# Mutating a helical minibinder against a bacterial kinase

The site on this bacterial kinase posed a problem of mixed chemistry. Exposed aromatic rings lay among acidic and basic side chains, spread over strands, loops and a helix. A binder had to cover the nonpolar patches while accommodating the charges and backbone groups around them.

Target sequence: MLYRFAHKTGSYGVSVIEEDDNQVLVQIEQVIKHPKQGDLHHPNETKNVFFHERKALSQFEKRYTSKSKLRTFNVEELDYIQSLQIAITNLENKLKEENTEHANCSLANLAQLKKDYSIQYKQNFE

Starting binder, 94 residues: QRRARARELRRRDMRRELRDFLTSAARYLRRNKHVRLAERAEEILRRDDNTDDVYDEFMEAMKEELNKGGSSPEKRSMYEEFLRLYNEFKRVEQ

Folding the sequences together gives this model.
Amino acid sequence: MLYRFAHKTGSYGVSVIEEDDNQVLVQIEQVIKHPKQGDLHHPNETKNVFFHERKALSQFEKRYTSKSKLRTFNVEELDYIQSLQIAITNLENKLKEENTEHANCSLANLAQLKKDYSIQYKQNFE
Amino acid sequence: QRRARARELRRRDMRRELRDFLTSAARYLRRNKHVRLAERAEEILRRDDNTDDVYDEFMEAMKEELNKGGSSPEKRSMYEEFLRLYNEFKRVEQ
């Protein structure tokens, strides 16, 4: 059974691996929303900040969280790789519509991240 | 036993986050001609020996670079974000 789990600006489908009195160990099974790019402490800024690349959480990565942060899984269940490709495309389409300097810098970051994901998952993301 | 395993998994995940950050930082540093700091980050990334000391080394390298006159706002921003990740990593280490 999958749940919806937010981490920073990304959203993920997760499974529960372990649970105890006040914590749940979750495993990343799919990407629902790819993280925003840049420095989240300086939103909408591109100049005078390190506009860093922000990867989605990796397939099968495990994280502790509280049960209260797990939400109903309300999207199509997908294989992780397929879900990552779709999440990237959805973010790219949104950024192209925005057409701001922040959006263009974000698109450049995503282009580099697709190269990184291609190496990591041994599949073409470009 | 569960707590020890949980700490180890968290530490591994934080190490991955630090390394992903360093990968992005190294590209930026190269593009902006901060070659020595970029080389330090790249050397750390080539080491996959599970020692946590390499992140202490990068923290010190960044502090040294920032103490030089004429530090750019971008480098300060990079340092602040790395410091946040580093501090979280050190908390998990304890």

None of these binders was made or assayed; all structures and binding effects were computed.

The binder met the target through helices 1 and 4. Each mutant was built on the best design so far, called the reference, and compared with it. The starting binder was the first reference.

## 1. M78L

After M78L, the binder was predicted to hold the target about as tightly as the reference did. Methionine at this helix 4 position rested against the target's loop residue F50, and leucine did the same. Either nonpolar side chain apparently covered the ring adequately. M78 stayed.

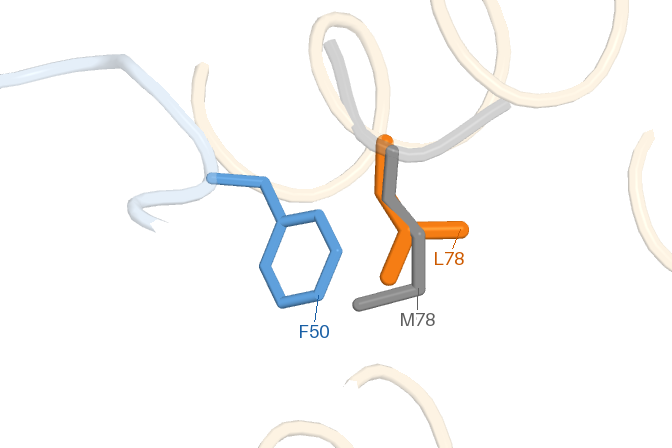
M78L beside target F50, with the old side chain in gray, the new one in orange and target residues in blue. Dashes in these pictures mark polar contacts in a single prediction; only those that persist from model to model count as bonds in the text.

## 2. R27S

In terms of predicted binding, R27S was neither a gain nor a loss. On helix 1, R27 formed salt bridges with target E53 and D116 and lay against Q112, whereas serine only grazed E53. New contacts from binder L9 and D13 to target Y64 may have offset the loss. The mutation was not kept.

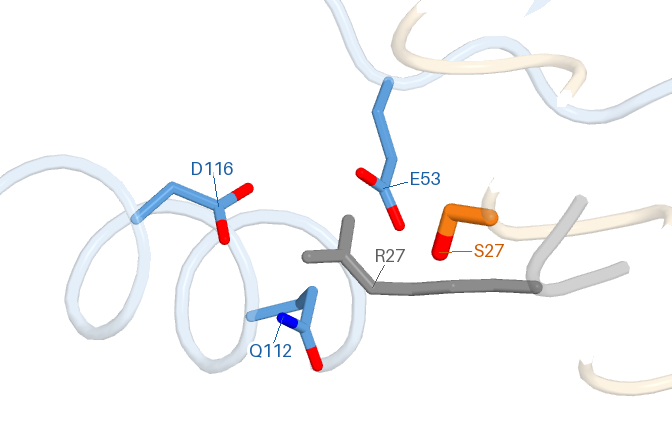
R27S with target E53, Q112 and D116.

## 3. Y28R, E74R, M78H

Note on Y28R, E74R and M78H together: they greatly weakened predicted affinity. In the reference, binder Y28 and M78 both touched target F50, and binder E74 lay along target N48 and V49. The mutant could not be placed reliably, so its contacts were unknown. Crowding a nonpolar patch with charged and polar groups was a plausible cause, but no single mutation could be blamed. The set was dropped.

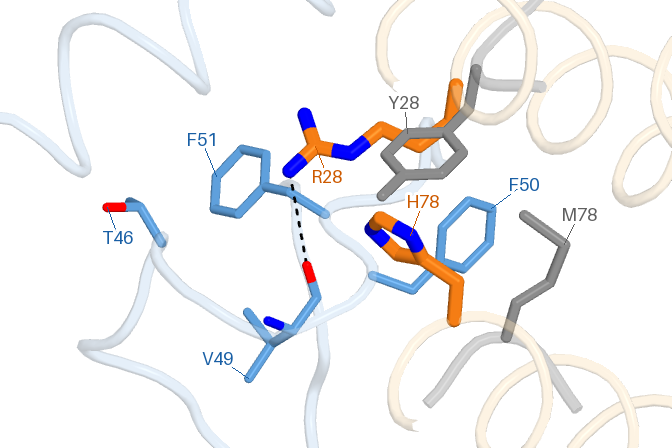
Y28R and M78H with target T46, V49, F50 and F51.

## 4. R2W

With R2W, the modelled grip on the target was about as tight as the reference's. At the start of helix 1, R2 only brushed target E18 and E19. Tryptophan spread across target E18, D20, L25 and Y64 and hydrogen-bonded to D20. The contacts did not explain why this broader footprint brought no benefit. R2 stayed.

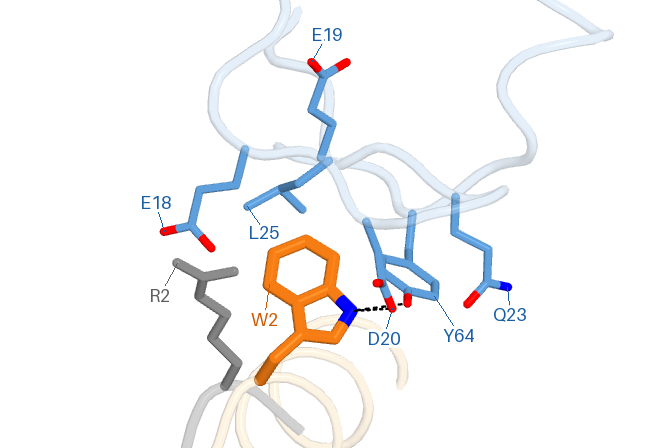
R2W with target E18, E19, D20, Q23, L25 and Y64.

## 5. R27T

For computed binding, R27T was level with the reference. Threonine gave up the salt bridges to target E53 and D116 and found no lasting partner. Meanwhile, binder R2 paired with target D20 and D21, and binder L9 reached target Y64. As with serine, gains farther along helix 1 may have compensated. The reference was unchanged.

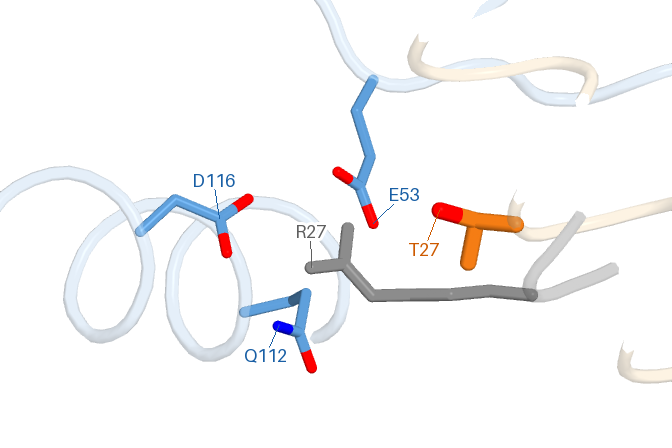
R27T with target E53, Q112 and D116.

## 6. E81L

Note on E81L: predicted affinity stayed much as it was. On helix 4, E81 hydrogen-bonded to target H41 and touched H52, but sat near the like charge of target D39. Leucine instead leaned on D39 and F50, and binder F21 lost contact with target H52. Relief from repulsion may have balanced the lost interactions. E81 stayed.

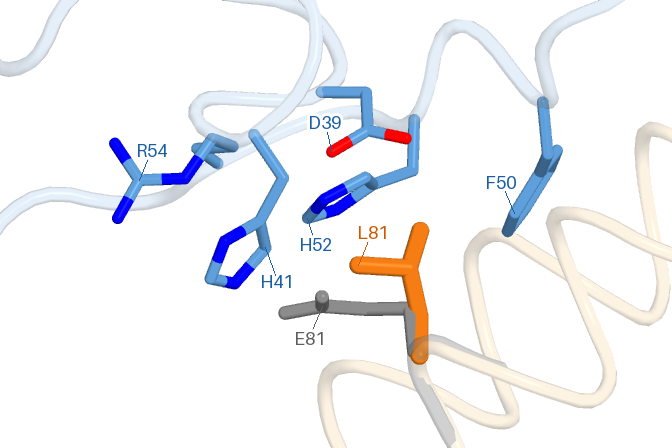
E81L with target D39, H41, F50, H52 and R54.

## 7. Y28F, E74R, R84L

After Y28F, E74R and R84L, the binder was expected to hold on about as firmly as the reference. Binder F28 still met target F50, and R74 lay along target K47, N48 and V49. Binder L84 lost the arginine's hydrogen bond to target H41, and E81 lost its own bond there too.

Unless the effects cancelled, neither the tyrosine hydroxyl nor these bonds mattered much. Tolerance of E74R here also pointed suspicion for mutant 3 toward Y28R or M78H. The set was not kept.

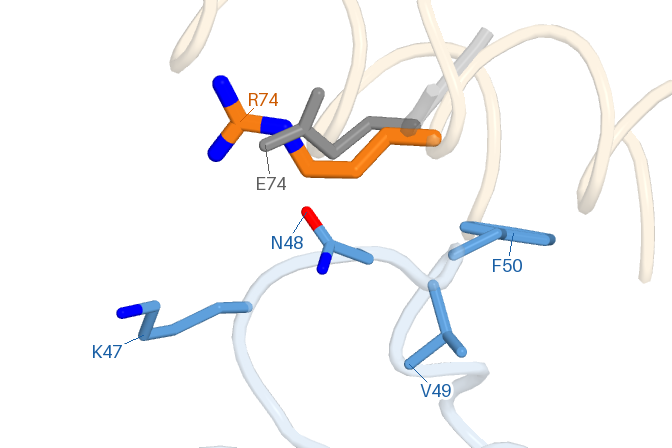
E74R with target K47, N48, V49 and F50.

## 8. A25R

In terms of predicted binding, A25R was a large step backward. The small methyl group of A25, on helix 1, sat against target F50. With arginine, no dependable binding arrangement emerged. A long, charged side chain probably could not fit where the helix approached the ring so closely. A25 stayed.

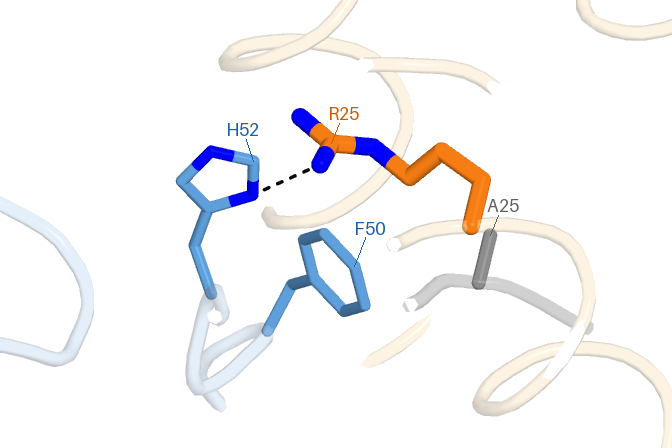
A25R with target F50 and H52.

## 9. E74Q

Note on E74Q: it improved predicted affinity. Glutamate had simply rested on target N48 and V49. Glutamine kept the V49 contact and hydrogen-bonded to the backbone of target K47. Its amide can donate a hydrogen bond, which a charged carboxylate cannot, and this may have anchored helix 4 to the loop. Binder R2 also gained a salt bridge with target D20, and binder L9 met target Y64. This mutant became the reference.

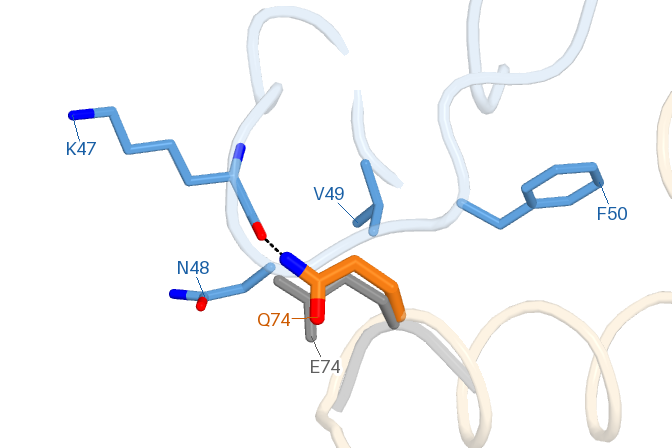
E74Q with target K47, N48, V49 and F50.

## 10. S77E

After S77E, the binder was predicted to hold the target far more loosely than the reference did. On helix 4, S77 hydrogen-bonded to target D39 and the F50 backbone while nestling against V49 and F50. Glutamate lost these interactions and put a negative charge near D39. The position seemed suited to a small hydroxyl, and S77 stayed.

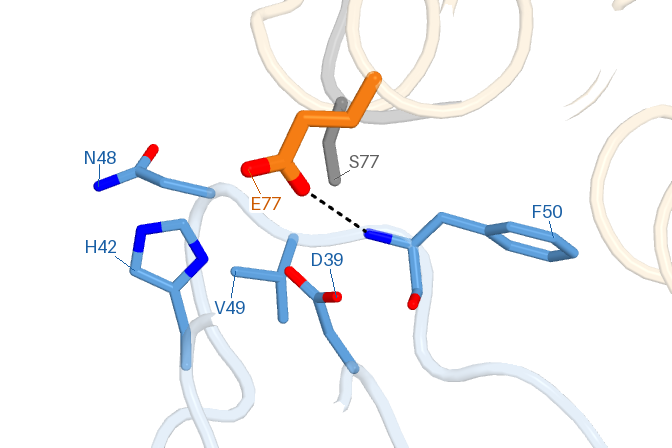
S77E with target D39, H42, N48, V49 and F50.

## 11. R27L

For computed binding, R27L was a step backward. Leucine hardly reached target E53, abandoning the salt bridges to E53 and D116 and the contact with Q112. Binder S24 also lost its packing against target E53, and binder A25 drew away from target F50.

Serine and threonine had shed the same salt bridges harmlessly on the earlier reference, so that loss alone was an incomplete explanation. The difference may have been that no compensating contacts appeared this time. R27 stayed.

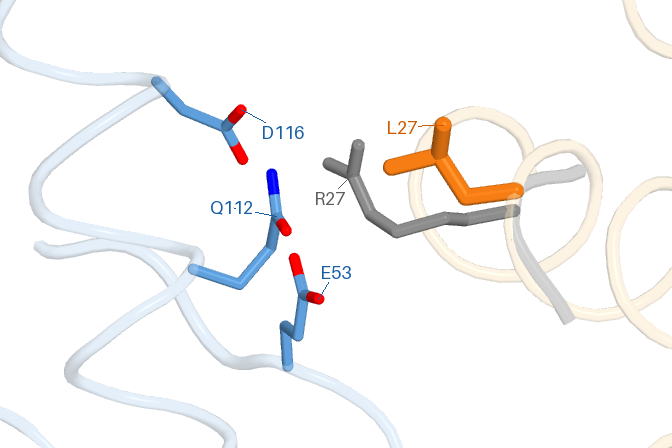
R27L with target E53, Q112 and D116.

## 12. R2L, E17R, Q74M

Note on R2L, E17R and Q74M together: they weakened predicted affinity. Binder L2 touched target E18 and D20 but could not replace the salt bridges to D20 and D21. On helix 1, E17 had hydrogen-bonded to target H7 and paired with K8 and R63; arginine now faced those basic residues with a like charge. Binder M74 kept target V49 but lost the K47 backbone bond.

The charge reversal was an obvious suspect, although each mutation removed a polar interaction and none was isolated. The set was dropped.

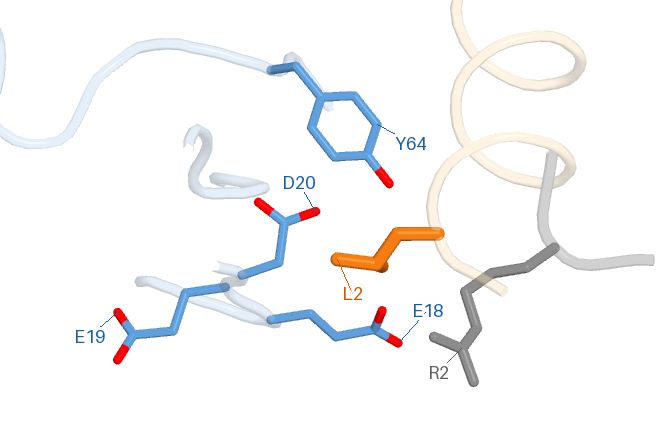
R2L with target E18, E19, D20 and Y64, the old binder laid onto the new pose.

## 13. R5Q

With R5Q, the modelled hold on the target was looser than the reference's. Near the start of helix 1, R5 formed a salt bridge with target E18, while the shorter, neutral glutamine only skimmed E18 and Y64. Binder R10 and D13 lost interactions with target Y64, and binder E17 lost its bond to target H7. The arginine may have helped position this whole stretch, and it stayed.

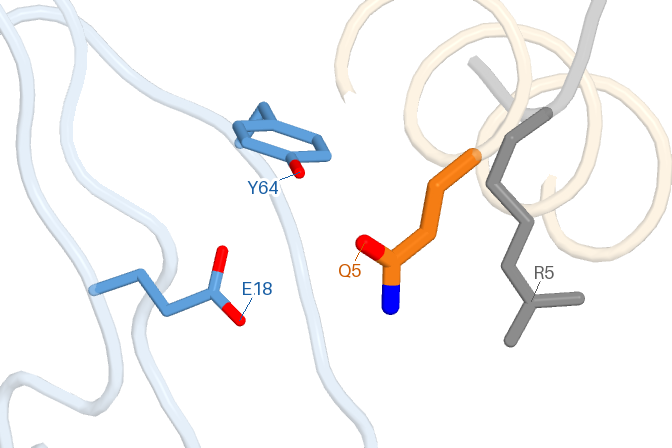
R5Q with target E18 and Y64, the old binder laid onto the new pose.

## 14. P73S

In terms of predicted binding, P73S was a setback. Proline and serine both touched target N48, so the contacts offered no explanation. Proline's rigid ring may have helped shape the start of helix 4. P73 stayed.

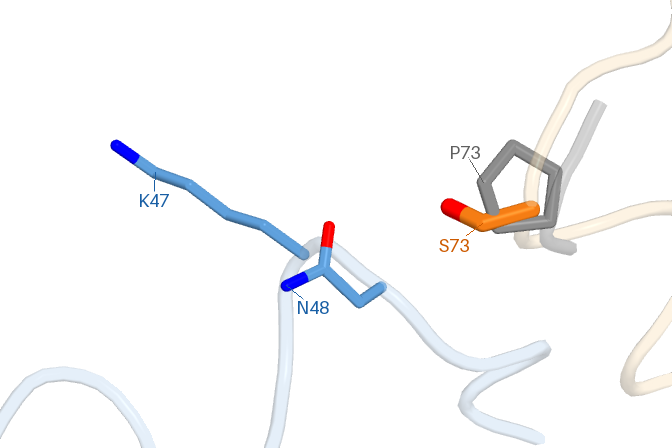
P73S with target K47 and N48.

## 15. A6R, D13S, R76F

Note on A6R, D13S and R76F together: they improved predicted affinity. On helix 1, R6 kept alanine's contact with target Y64 and added a salt bridge to target D20. Binder D13 had touched target R63 and hydrogen-bonded to the Y64 backbone; serine bonded to the K62 backbone instead. Position 76, on helix 4, had no persistent target contact with either side chain.

The new ion pair, or removal of an acid from the neighborhood of target E61, could have helped, but the credit could not be divided. All three mutations entered the new reference.

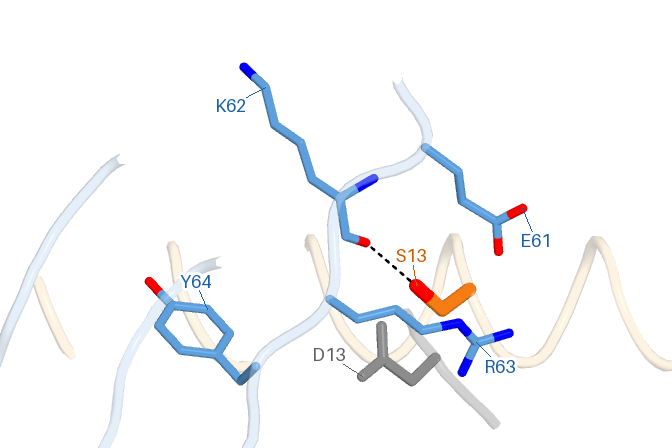
D13S with target E61, K62, R63 and Y64.

## 16. L9M, R27I, Q74Y

After L9M, R27I and Q74Y, the binder was expected to hold on much more loosely than the reference. On helix 1, M9 touched target L25 and Y64 just as leucine had. Binder I27 lost the arginine's links to target E53, Q112 and D116. Binder Y74 retained target V49 but not the K47 backbone bond. Losing polar anchors on both helices at once may have been costly, though their shares were unresolved. The set was dropped.

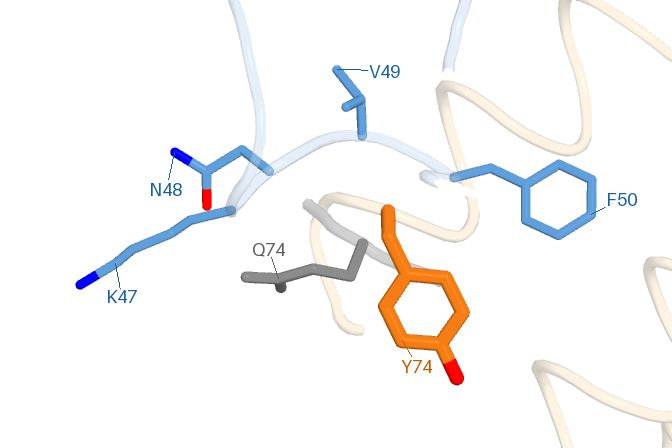
Q74Y with target K47, N48, V49 and F50.

## 17. L9I, P73R, S77E

For computed binding, the combination of L9I, P73R and S77E was a step backward. Binder I9 kept target L25 and Y64 and added K62. Binder R73 retained target N48 while gaining a hydrogen bond to H42 and a salt bridge to E45. Binder E77 touched target H42, but again lost the serine's hydrogen bonds and approached the negative charge of D39. Given mutant 10, S77E was the likeliest liability. None was kept.

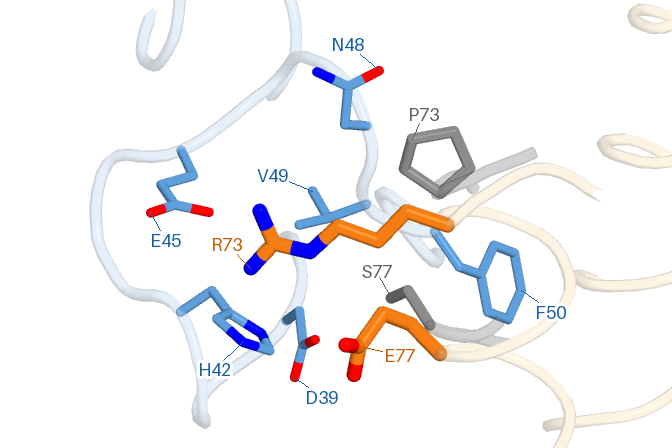
S77E and P73R with target D39, H42, E45, N48, V49 and F50.

## 18. S77E

Note on S77E, alone on the current reference: it weakened predicted affinity. Glutamate hydrogen-bonded to target H42 and kept the V49 contact, which may explain why the penalty was milder than in mutant 10. It still sat near target D39 and lacked the serine's bonds to D39 and the F50 backbone. This mutation was therefore enough to cause a predicted loss without its companions from mutant 17. S77 stayed.

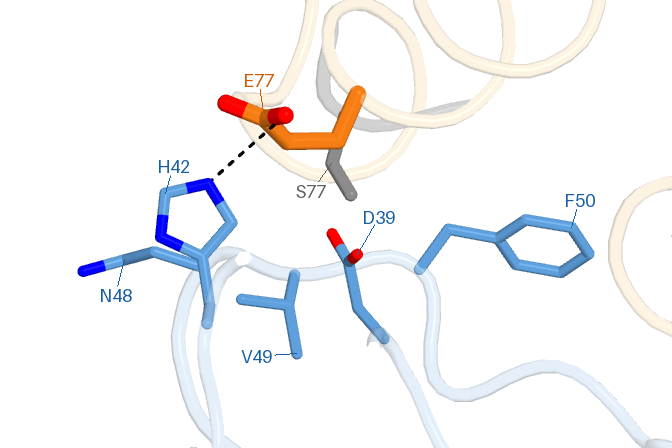
S77E with target D39, H42, N48, V49 and F50.

## What this target wants from a binder

The best design was mutant 15, carrying A6R, D13S, E74Q and R76F. It was predicted to bind better than the starting binder, and its interface was modelled with confidence.

Final sequence: QRRARRRELRRRSMRRELRDFLTSAARYLRRNKHVRLAERAEEILRRDDNTDDVYDEFMEAMKEELNKGGSSPQKFSMYEEFLRLYNEFKRVEQ

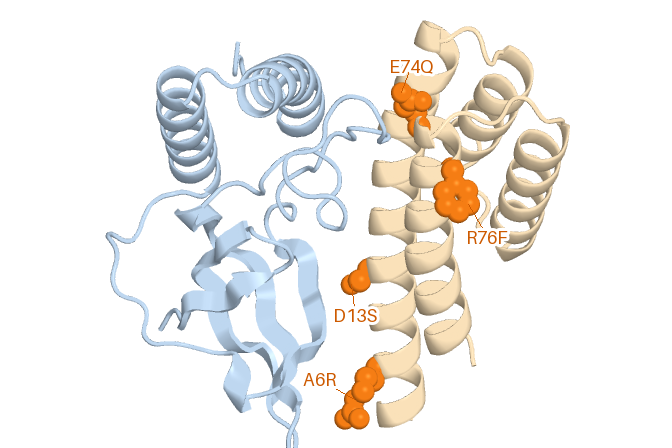
The final complex, with the target in pale blue, the binder in pale orange and side chains that differ from the start as orange spheres.

Around target F50, the predictions favored a close, largely nonpolar cover from binder F21, A25, Y28 and M78. Leucine served at 78, and phenylalanine was tolerated at 28 within a combination. Along the same target loop, they favored proline at binder position 73 and neutral side chains that hydrogen-bond to the backbone: glutamine at 74 and serine at 77.

Across the target's strands, the favored arrangement had binder R5, R6 near target D20 and Y64, S13 at the K62 backbone, and acidic E17 facing K8 and R63. Of these, only R5 was changed in isolation. Binder R27, paired with target E53 and D116, was never bettered, although small polar replacements were tolerated in the starting binder. Positions 2 and 81 also accepted quite different chemistry there.

The predictions argued most strongly against arginine at binder position 25 and glutamate at 77. They also disfavored glutamine at 5, leucine at 27 and serine at 73 and, on evidence from combinations only, charged or polar replacements at 28 and 78 and a positive charge at 17.